A lone tryptophan lay among the helices, strands and loops that formed the binding site on the target, a MaoC family dehydratase from Pseudonocardia. The design set against it was a minibinder of 82 residues.

Target sequence: MTRTFSQQDMDDFGVASGGTGLIHTEPEFAAATPFGKTLVQGVYLLAVIEKELYARVPEWAARGSLEVKFVSPVTEGTPFTVEITDVDGGWEILAATPAGPAVVGAARLRPA

Starting binder sequence: MSTLIRVEIKYNGKEKRAKLKGKKWVVVENGEEEEEEEYEPVSLSELSDFLDELLIESYLEGPKEEEAVVVRIEHEPLEEEE

In silico complex, binder last:
Amino acid sequence: MTRTFSQQDMDDFGVASGGTGLIHTEPEFAAATPFGKTLVQGVYLLAVIEKELYARVPEWAARGSLEVKFVSPVTEGTPFTVEITDVDGGWEILAATPAGPAVVGAARLRPA
Amino acid sequence: MSTLIRVEIKYNGKEKRAKLKGKKWVVVENGEEEEEEEYEPVSLSELSDFLDELLIESYLEGPKEEEAVVVRIEHEPLEEEE
């Protein structure tokens, strides 16, 4: 799955979630930072990954266990690709941008 | 059926644990966890702000994978809705 996040998307998410910090919603503020552009909210990136897991894993809501590391930022307009790979004992998560991995980790189902 | 979602955020010795029940975050109380204050009620806004504050700090430091912000999310069904 691949998508981008527009400034409108991030503003709308901020309204819905309460994540309205200036680094996410104010391009002029972000331009003064080393990032140069607004950053996608961390919870938004998690929501995108969780949605893919809910769709792929039938018992995710009951027994899902996700652990991820945030290794690089995702900025406004940058392609974000979520790959979920079947492995022994669960799934590997790789969410990347053209600059490299952005969010990496693993998912599993806890024992019933 | 509602679900319980436990979230743990760790970075550089800092840690926050929270639980989401339905559409509201709650503190989960049990004997050992109550004494540690490991879970506290938070809004989604408060959780988002906490996570992003750590992320911004981490990105500016240029994290190695071993020093990155780690988020763990655990999903559980709520027994009270059987």

All structures were predicted, and every binding outcome was inferred from them rather than measured.

The starting binder paired its fourth strand with the target's backbone between Gly64 and Phe70, while its second helix stretched from target Ser17 to target Phe35 and Pro73. Each step applied several edits to the working design, the best binder so far. Below, residues belong to the binder unless assigned to the target.

## Step 1: Lys24, Ser48 and His75

With glycine in place of Lys24, asparagine in place of Ser48 and lysine in place of His75, predicted binding stayed put. On the fourth strand, His75 had hydrogen-bonded to the target's Glu50, Tyr54 and Trp60. Lysine gave up the tryptophan contact but formed a salt bridge with the glutamate. On the helix, Asn48 added hydrogen bonding to target Ser17, while Gly24 only grazed the target. The new polar contacts brought no net benefit, and the starting design was kept.

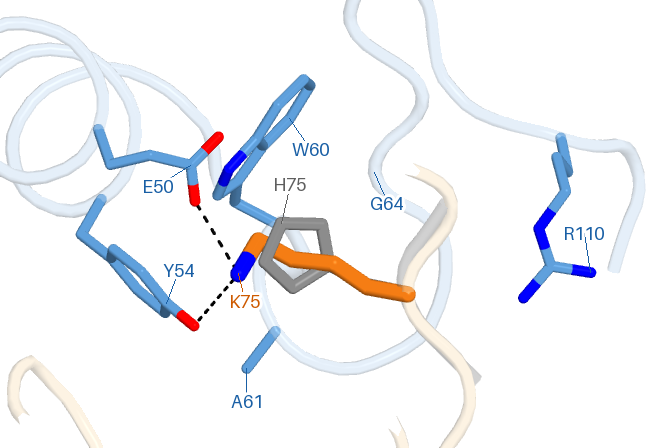
Lysine (orange) in place of His75 (gray), with target Glu50, Tyr54 and Trp60 in blue. Here and below, any dashes link polar atoms that lie close in one sampled model; the text counts only contacts that most of the models share.

## Step 2: Ser45 and Arg72

The predicted outcome of histidine in place of Ser45 and phenylalanine in place of Arg72 was no real change in binding. His45 reproduced the serine's hydrogen bonds from the helix to the backbone of target Ser17 and Gly18. Phe72 rested against target Glu67, which the arginine had only brushed. Both positions apparently had room for a ring.

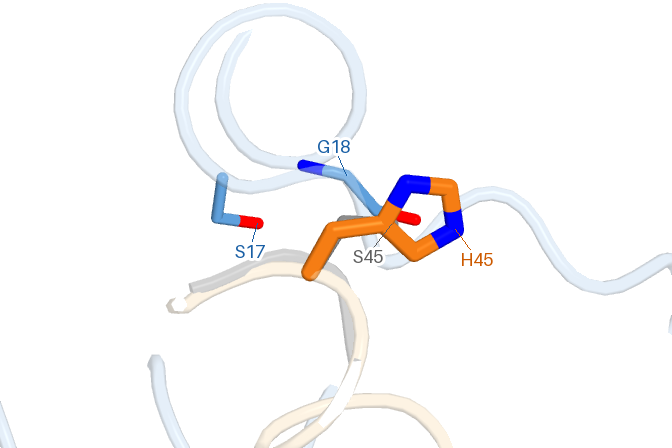
Histidine in place of Ser45, with target Ser17 and Gly18.

## Step 3: Ser2, Ile56 and Val70

This step put lysine in place of Ser2, leucine in place of Ile56 and threonine in place of Val70. Computed affinity was maintained. Threonine, branched like valine and similarly suited to a strand, preserved the contacts with target Glu67 and Lys69. Position 56 on the helix traded one hydrophobic partner for another, target Ile23 for target Phe35, and position 2 remained off the interface.

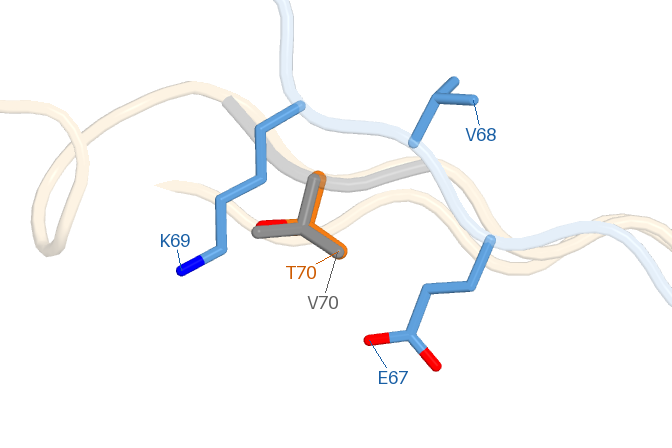
Threonine in place of Val70, with target Glu67, Val68 and Lys69.

## Step 4: Ser45 and Pro77

According to the prediction, aspartate in place of Ser45 and phenylalanine in place of Pro77 made the binder no better or worse at holding the target. Asp45 retained the main-chain hydrogen bond to target Ser17, which required no particular side chain, but lost the bond to target Gly18. Phe77 extended the proline's contact with target Ala62 to the neighbouring Ala61, without evident reward.

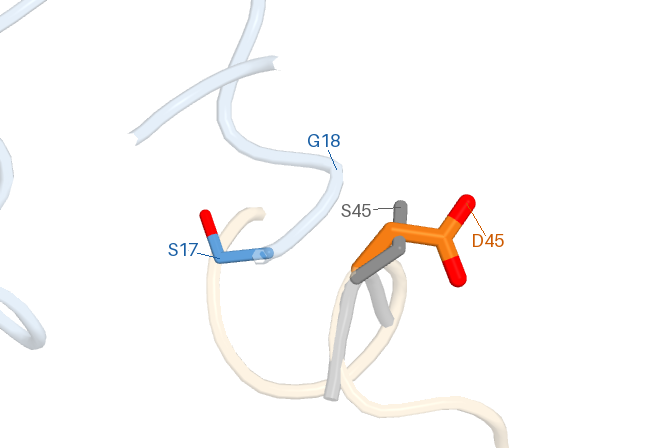
Aspartate in place of Ser45, with target Ser17 and Gly18.

## Step 5: Leu51, Glu74 and Glu76

With valine in place of Leu51, proline in place of Glu74 and glutamine in place of Glu76, the binder's modelled hold loosened. Position 74 lost its hydrogen bond to target Ser65 and its salt bridge with target Arg110. Its neighbours also suffered, Ile73 leaving target Leu46 and His75 losing its bond to target Tyr54. Proline lacks an amide hydrogen and constrains the backbone, so it may have distorted the strand. However, the shorter Val51 also withdrew from target Gly42, leaving the cause unresolved. Position 76 stayed peripheral.

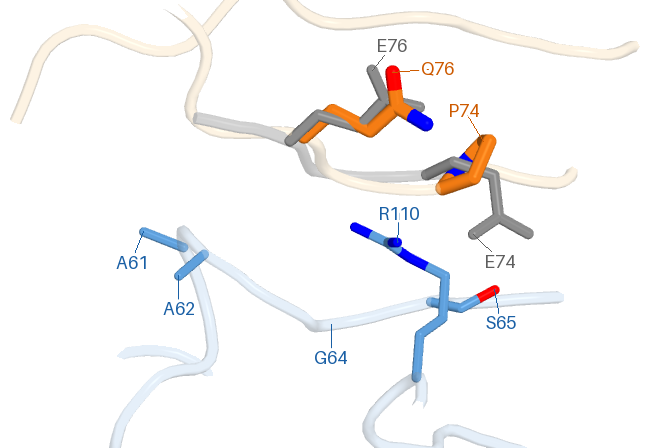
Proline in place of Glu74 and glutamine in place of Glu76, with target Ala61, Ala62, Ser65 and Arg110.

## Step 6: Leu51 and Glu65

For isoleucine in place of Leu51 and valine in place of Glu65, predicted binding stayed level. Ile51 lost the leucine's contact with target Gly42 and only skimmed target Val43 and Leu46. In the loop, Val65 no longer reached target Lys69. Neither lost contact therefore seemed essential.

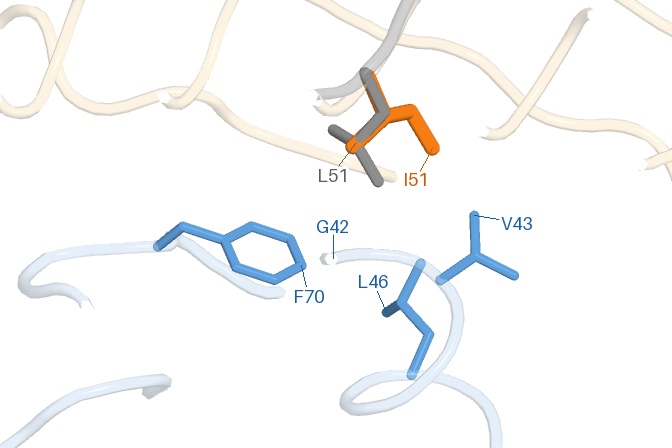
Isoleucine in place of Leu51, with target Gly42, Val43, Leu46 and Phe70.

## Step 7: Arg72 and Ile73

The computed outcome of methionine in place of Arg72 and leucine in place of Ile73 was no appreciable change in binding. Met72 lay against target Glu67. Leu73 shifted from target Leu46 towards target Glu50 but preserved both side-chain contact and backbone pairing with target Leu66, which may explain why the exchange was tolerated.

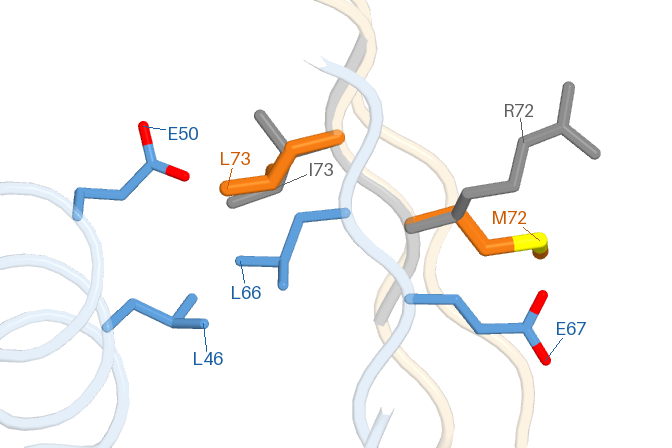
Leucine in place of Ile73 and methionine in place of Arg72, with target Leu46, Glu50, Leu66 and Glu67.

## Step 8: Asp49, Pro63 and His75

The edits were glutamate in place of Asp49, alanine in place of Pro63 and lysine in place of His75. Predicted affinity was maintained. Lys75 again paired with target Glu50, this time staying against target Trp60, although without the histidine's hydrogen bond to it. Positions 49 and 63 had little contact before or after. The starting sequence remained the working design.

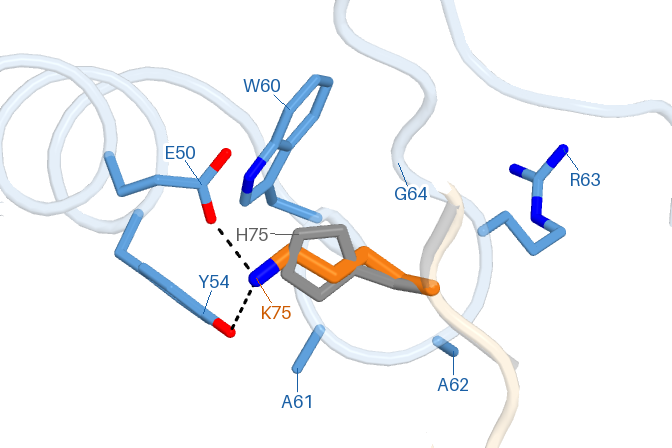
Lysine in place of His75, with target Glu50, Tyr54, Trp60 and Gly64.

## Step 9: Arg17, Tyr39 and Pro77

In the prediction, lysine in place of Arg17, phenylalanine in place of Tyr39 and alanine in place of Pro77 left the binder holding the target about as well as before. The first two were conservative edits away from the interface. Ala77 met target Ala62 as proline had, suggesting that a small side chain sufficed there.

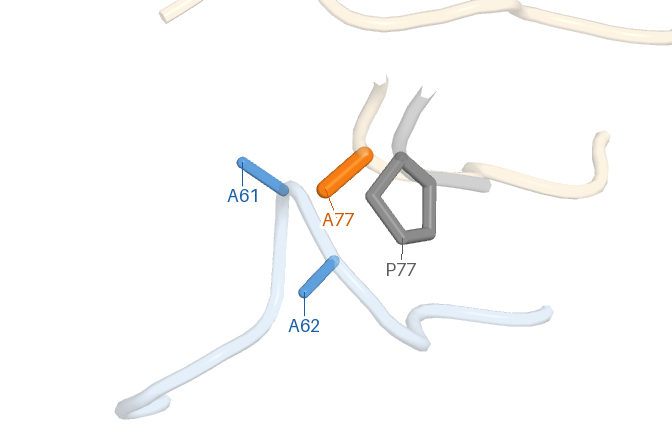
Alanine in place of Pro77, with target Ala61 and Ala62.

## Step 10: Ser45, Leu55 and Ile56

With tyrosine in place of Ser45, tyrosine in place of Leu55 and valine in place of Ile56, the predicted hold weakened. Yet the helix gained contacts: Tyr45 hydrogen-bonded to the backbone of target Val15, and Tyr55 reached target Pro73 as well as target Phe70. Val56 moved from target Ile23 to target Phe35, as leucine had without penalty. The contacts did not explain the loss, although a bulky, hydroxyl-bearing ring at position 55 may have suited its nonpolar surroundings poorly.

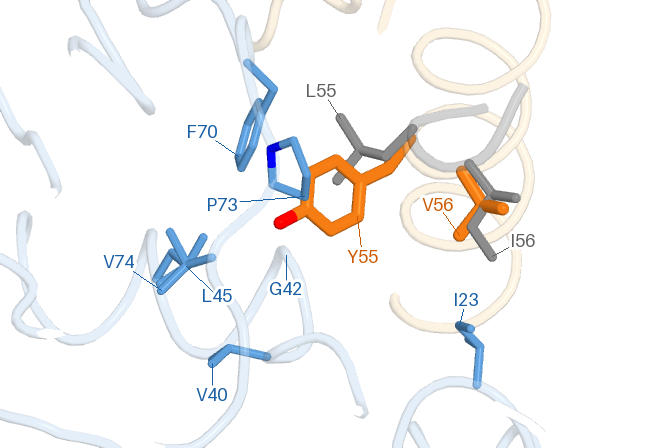
Tyrosine in place of Leu55 and valine in place of Ile56, with target Ile23, Phe70 and Pro73.

## Step 11: Leu51 and Tyr59

For aspartate in place of Leu51 and arginine in place of Tyr59, predicted binding fell sharply. The binder could not be placed reliably on the target, so its new contacts were unknown. Leu51 had lain against target Gly42, and Tyr59 had nestled among the target's Phe35, Leu39, Phe70, Ser72 and Pro73. Both edits brought charge to largely nonpolar surfaces, where shedding water was probably costly, but their effects could not be separated.

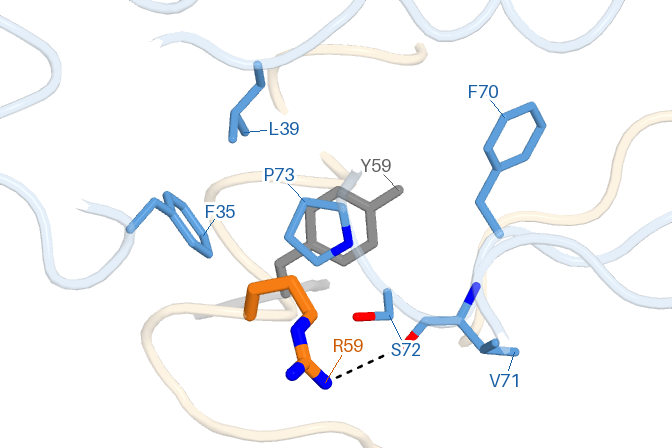
Arginine in place of Tyr59, with target Phe35, Leu39, Phe70 and Pro73.

## Step 12: Lys24, Trp25 and His75

The predicted outcome of glycine in place of Lys24, glutamate in place of Trp25 and lysine in place of His75 was a gain in binding. Lys75 formed its salt bridge with target Glu50, hydrogen-bonded to target Tyr54 and retained the histidine's close fit against the target's Tyr54, Trp60, Ala61 and Gly64. A long aliphatic chain with a positive tip suited this aromatic and acidic patch, yet the same lysine had appeared in two neutral steps.

Positions 24 and 25, on the third strand, made no lasting target contact before or after. Only Glu25 was untried, and it may have acted indirectly through the binder's fold, but no variant isolated it. All three edits entered the working design.

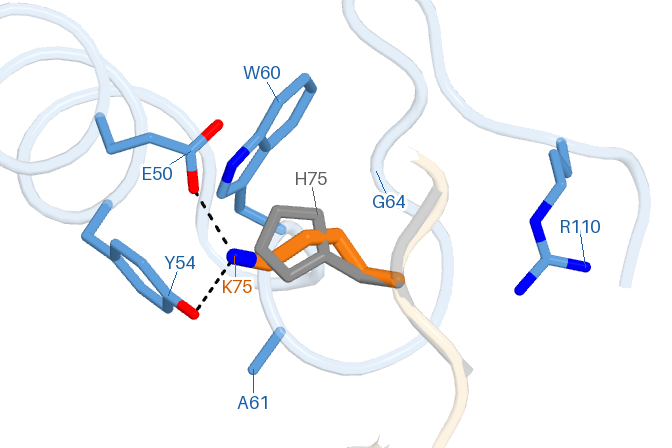
Lysine in place of His75, with target Glu50, Tyr54, Trp60 and Ala61.

## Step 13: Thr3, Ser45 and Tyr59

This step put isoleucine in place of Thr3, alanine in place of Ser45 and glutamate in place of Tyr59. Computed affinity worsened. Ile3 settled against target Ala61 and Ala45 kept the backbone bond to target Ser17. Glu59 still met target Phe35 and Pro73 but lost target Phe70 and Ser72. A charge of either sign at position 59 had now accompanied a decline, suggesting that this patch preferred the aromatic ring.

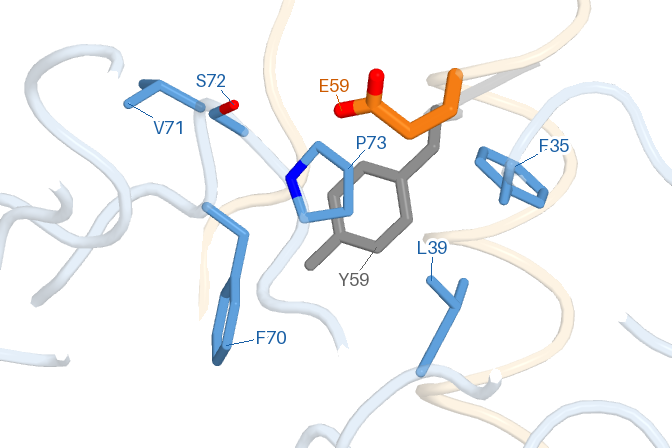
Glutamate in place of Tyr59, with target Phe35, Phe70, Ser72 and Pro73.

## Step 14: Val27 and Arg72

According to the prediction, histidine in place of Val27 and lysine in place of Arg72 made the binder worse at holding the target. Lys72 stayed against target Glu67 but came near the like charge of target Arg108. Glu74 switched its salt bridge from target Arg110 to that arginine, and Lys75 no longer lay against target Tyr54. Repulsion would fit the earlier tolerance of uncharged residues at position 72, although His27, off the interface, might instead have unsettled the third strand.

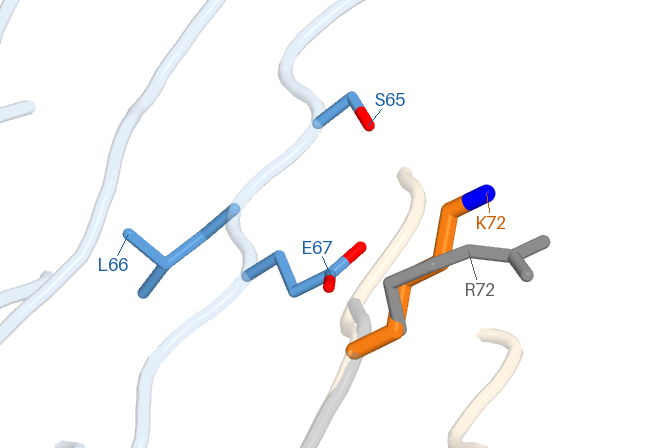
Lysine in place of Arg72, with target Ser65, Leu66 and Glu67.

## Step 15: Leu44, Ser45 and Lys75

With tyrosine in place of Leu44, histidine in place of Ser45 and histidine in place of Lys75, the modelled hold loosened. His75 recovered its original hydrogen bonds at the expense of the salt bridge with target Glu50. On the helix, Tyr44 moved from target Ser17 to target Val43, and the previously tolerated His45 bonded to the backbone of target Gly18. The lost charge pair may have mattered in this background, but so may the larger residue at position 44.

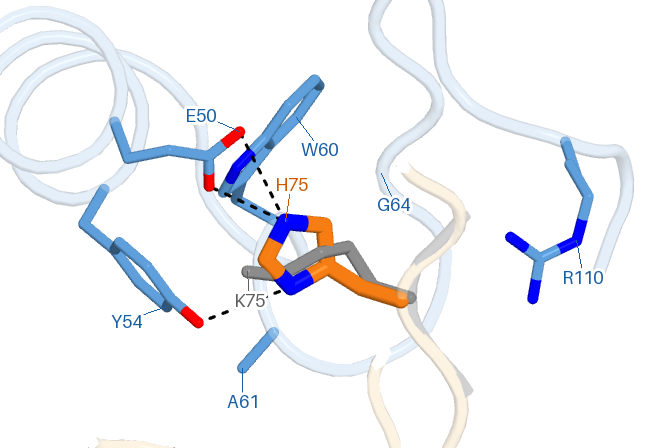
Histidine in place of Lys75, with target Glu50, Tyr54 and Trp60.

## Step 16: Pro63 and Glu74

For alanine in place of Pro63 and tyrosine in place of Glu74, predicted binding went up. The contacts offered little explanation. Tyr74 surrendered the glutamate's bonds to target Ser65 and Arg110 and only grazed the target, Ala63 made no stable contact from its loop, and Tyr59 left target Phe70. Arg72 did gain a salt bridge with target Glu67, though this had also appeared in the neutral first step. Tyrosine favours strand geometry whereas proline disrupts it, so backbone preference could account for both results at position 74, without excluding a role for Ala63. Both edits were carried forward.

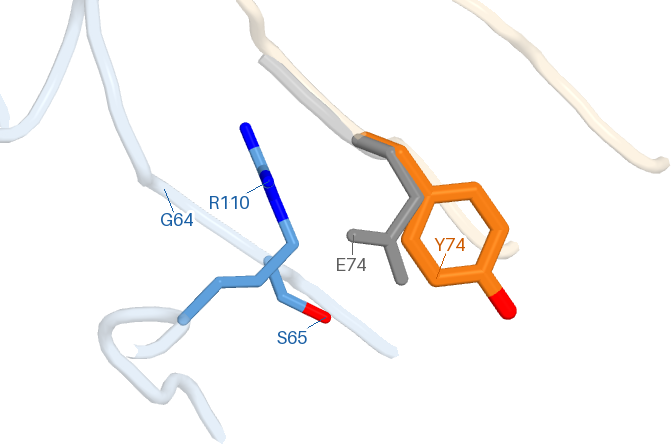
Tyrosine in place of Glu74, with target Gly64, Ser65 and Arg110.

## Step 17: Ser48, Ile56 and Val70

The computed outcome of asparagine in place of Ser48, leucine in place of Ile56 and serine in place of Val70 was a loss of binding. Asn48 bonded to the backbone of target Ser17 and Leu56 moved to target Phe35, much as in earlier neutral steps. Ser70 kept target Lys69 but lost target Glu67, which valine and threonine had both reached. This hinted at a preference for a branched side chain on the strand, although the edit was never tested alone.

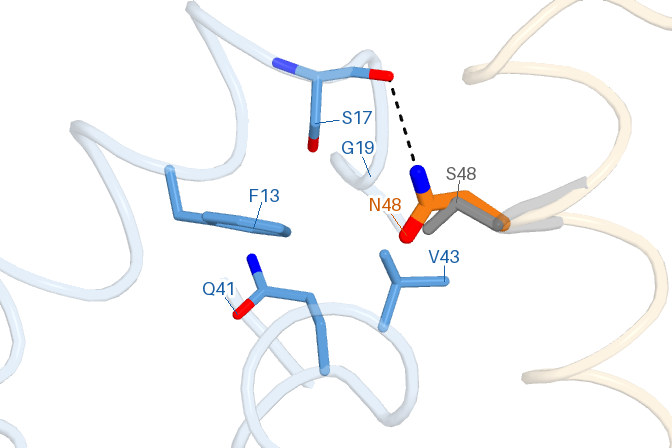
Asparagine in place of Ser48, with target Ser17, Gly19 and Val43.

## Step 18: Leu51, Arg72 and Tyr74

The edits were phenylalanine in place of Leu51, tryptophan in place of Arg72 and phenylalanine in place of Tyr74. Predicted affinity worsened. Phe51 reached further, to target Leu46 and Phe70, and Phe74 leaned on target Ser65. Trp72, however, exchanged the salt bridge with target Glu67 for a hydrogen bond, while Ser48 lost target Val43 and Val70 lost target Glu67. The larger rings may have made their contacts at their neighbours' expense, and none of the edits was kept.

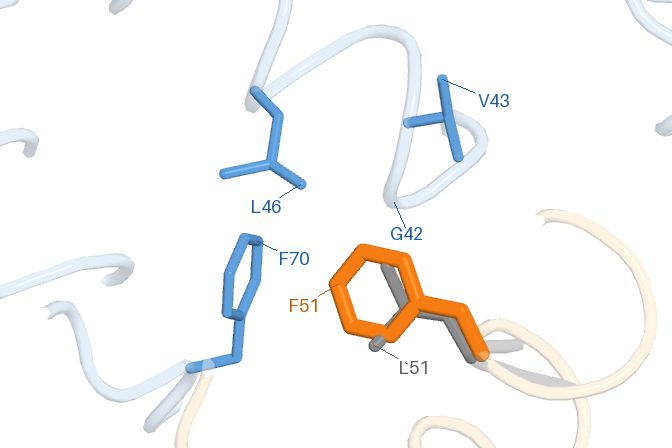
Phenylalanine in place of Leu51, with target Gly42, Val43, Leu46 and Phe70.

## The resulting design and the target's preferences

The best design was that of step 16, predicted to bind far better than the start. It carried glycine in place of Lys24, glutamate in place of Trp25, alanine in place of Pro63, tyrosine in place of Glu74 and lysine in place of His75.

Final binder sequence: MSTLIRVEIKYNGKEKRAKLKGKGEVVVENGEEEEEEEYEPVSLSELSDFLDELLIESYLEGAKEEEAVVVRIYKEPLEEEE

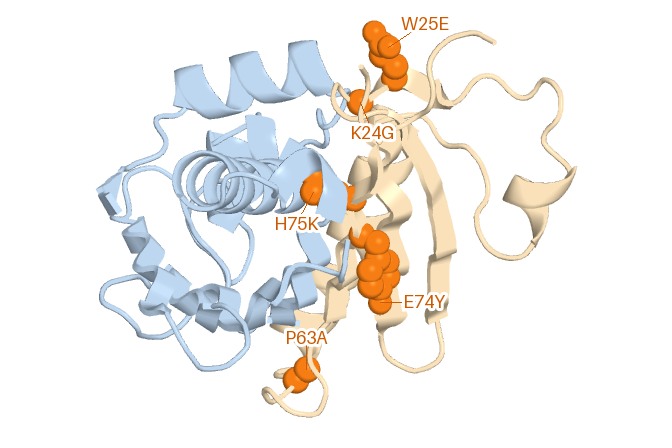
The final complex, with the target in pale blue, the binder in pale orange and the side chains that differ from the start as orange spheres.

The predictions favoured a strand paired through binder positions 69, 71, 73 and 75 with the target's Phe70, Val68, Leu66 and Gly64. Its preferred form had a branched residue at 70, aliphatic residues at 71 and 73, arginine at 72 facing target Glu67, tyrosine at 74, and lysine at 75 reaching target Glu50 and Tyr54. Because edits came in groups, the evidence supported this combination, together with the retained edits off the interface, more firmly than any single member.

On the helix, the favoured designs kept medium-sized aliphatic residues at 51, 55 and 56, and an aromatic Tyr59 against target Phe35 and Pro73. Asp52, bonded to target His24 and Gly42, and Leu60, against target Pro34 and Phe35, also carried the interface but were never varied. Positions 45 and 77 tolerated several side chains. The predictions argued against charge at 51 or 59 and proline within the paired strand, and more tentatively against serine at 70, lysine at 72 and large rings at 44, 51 or 55, even where those rings made new contacts.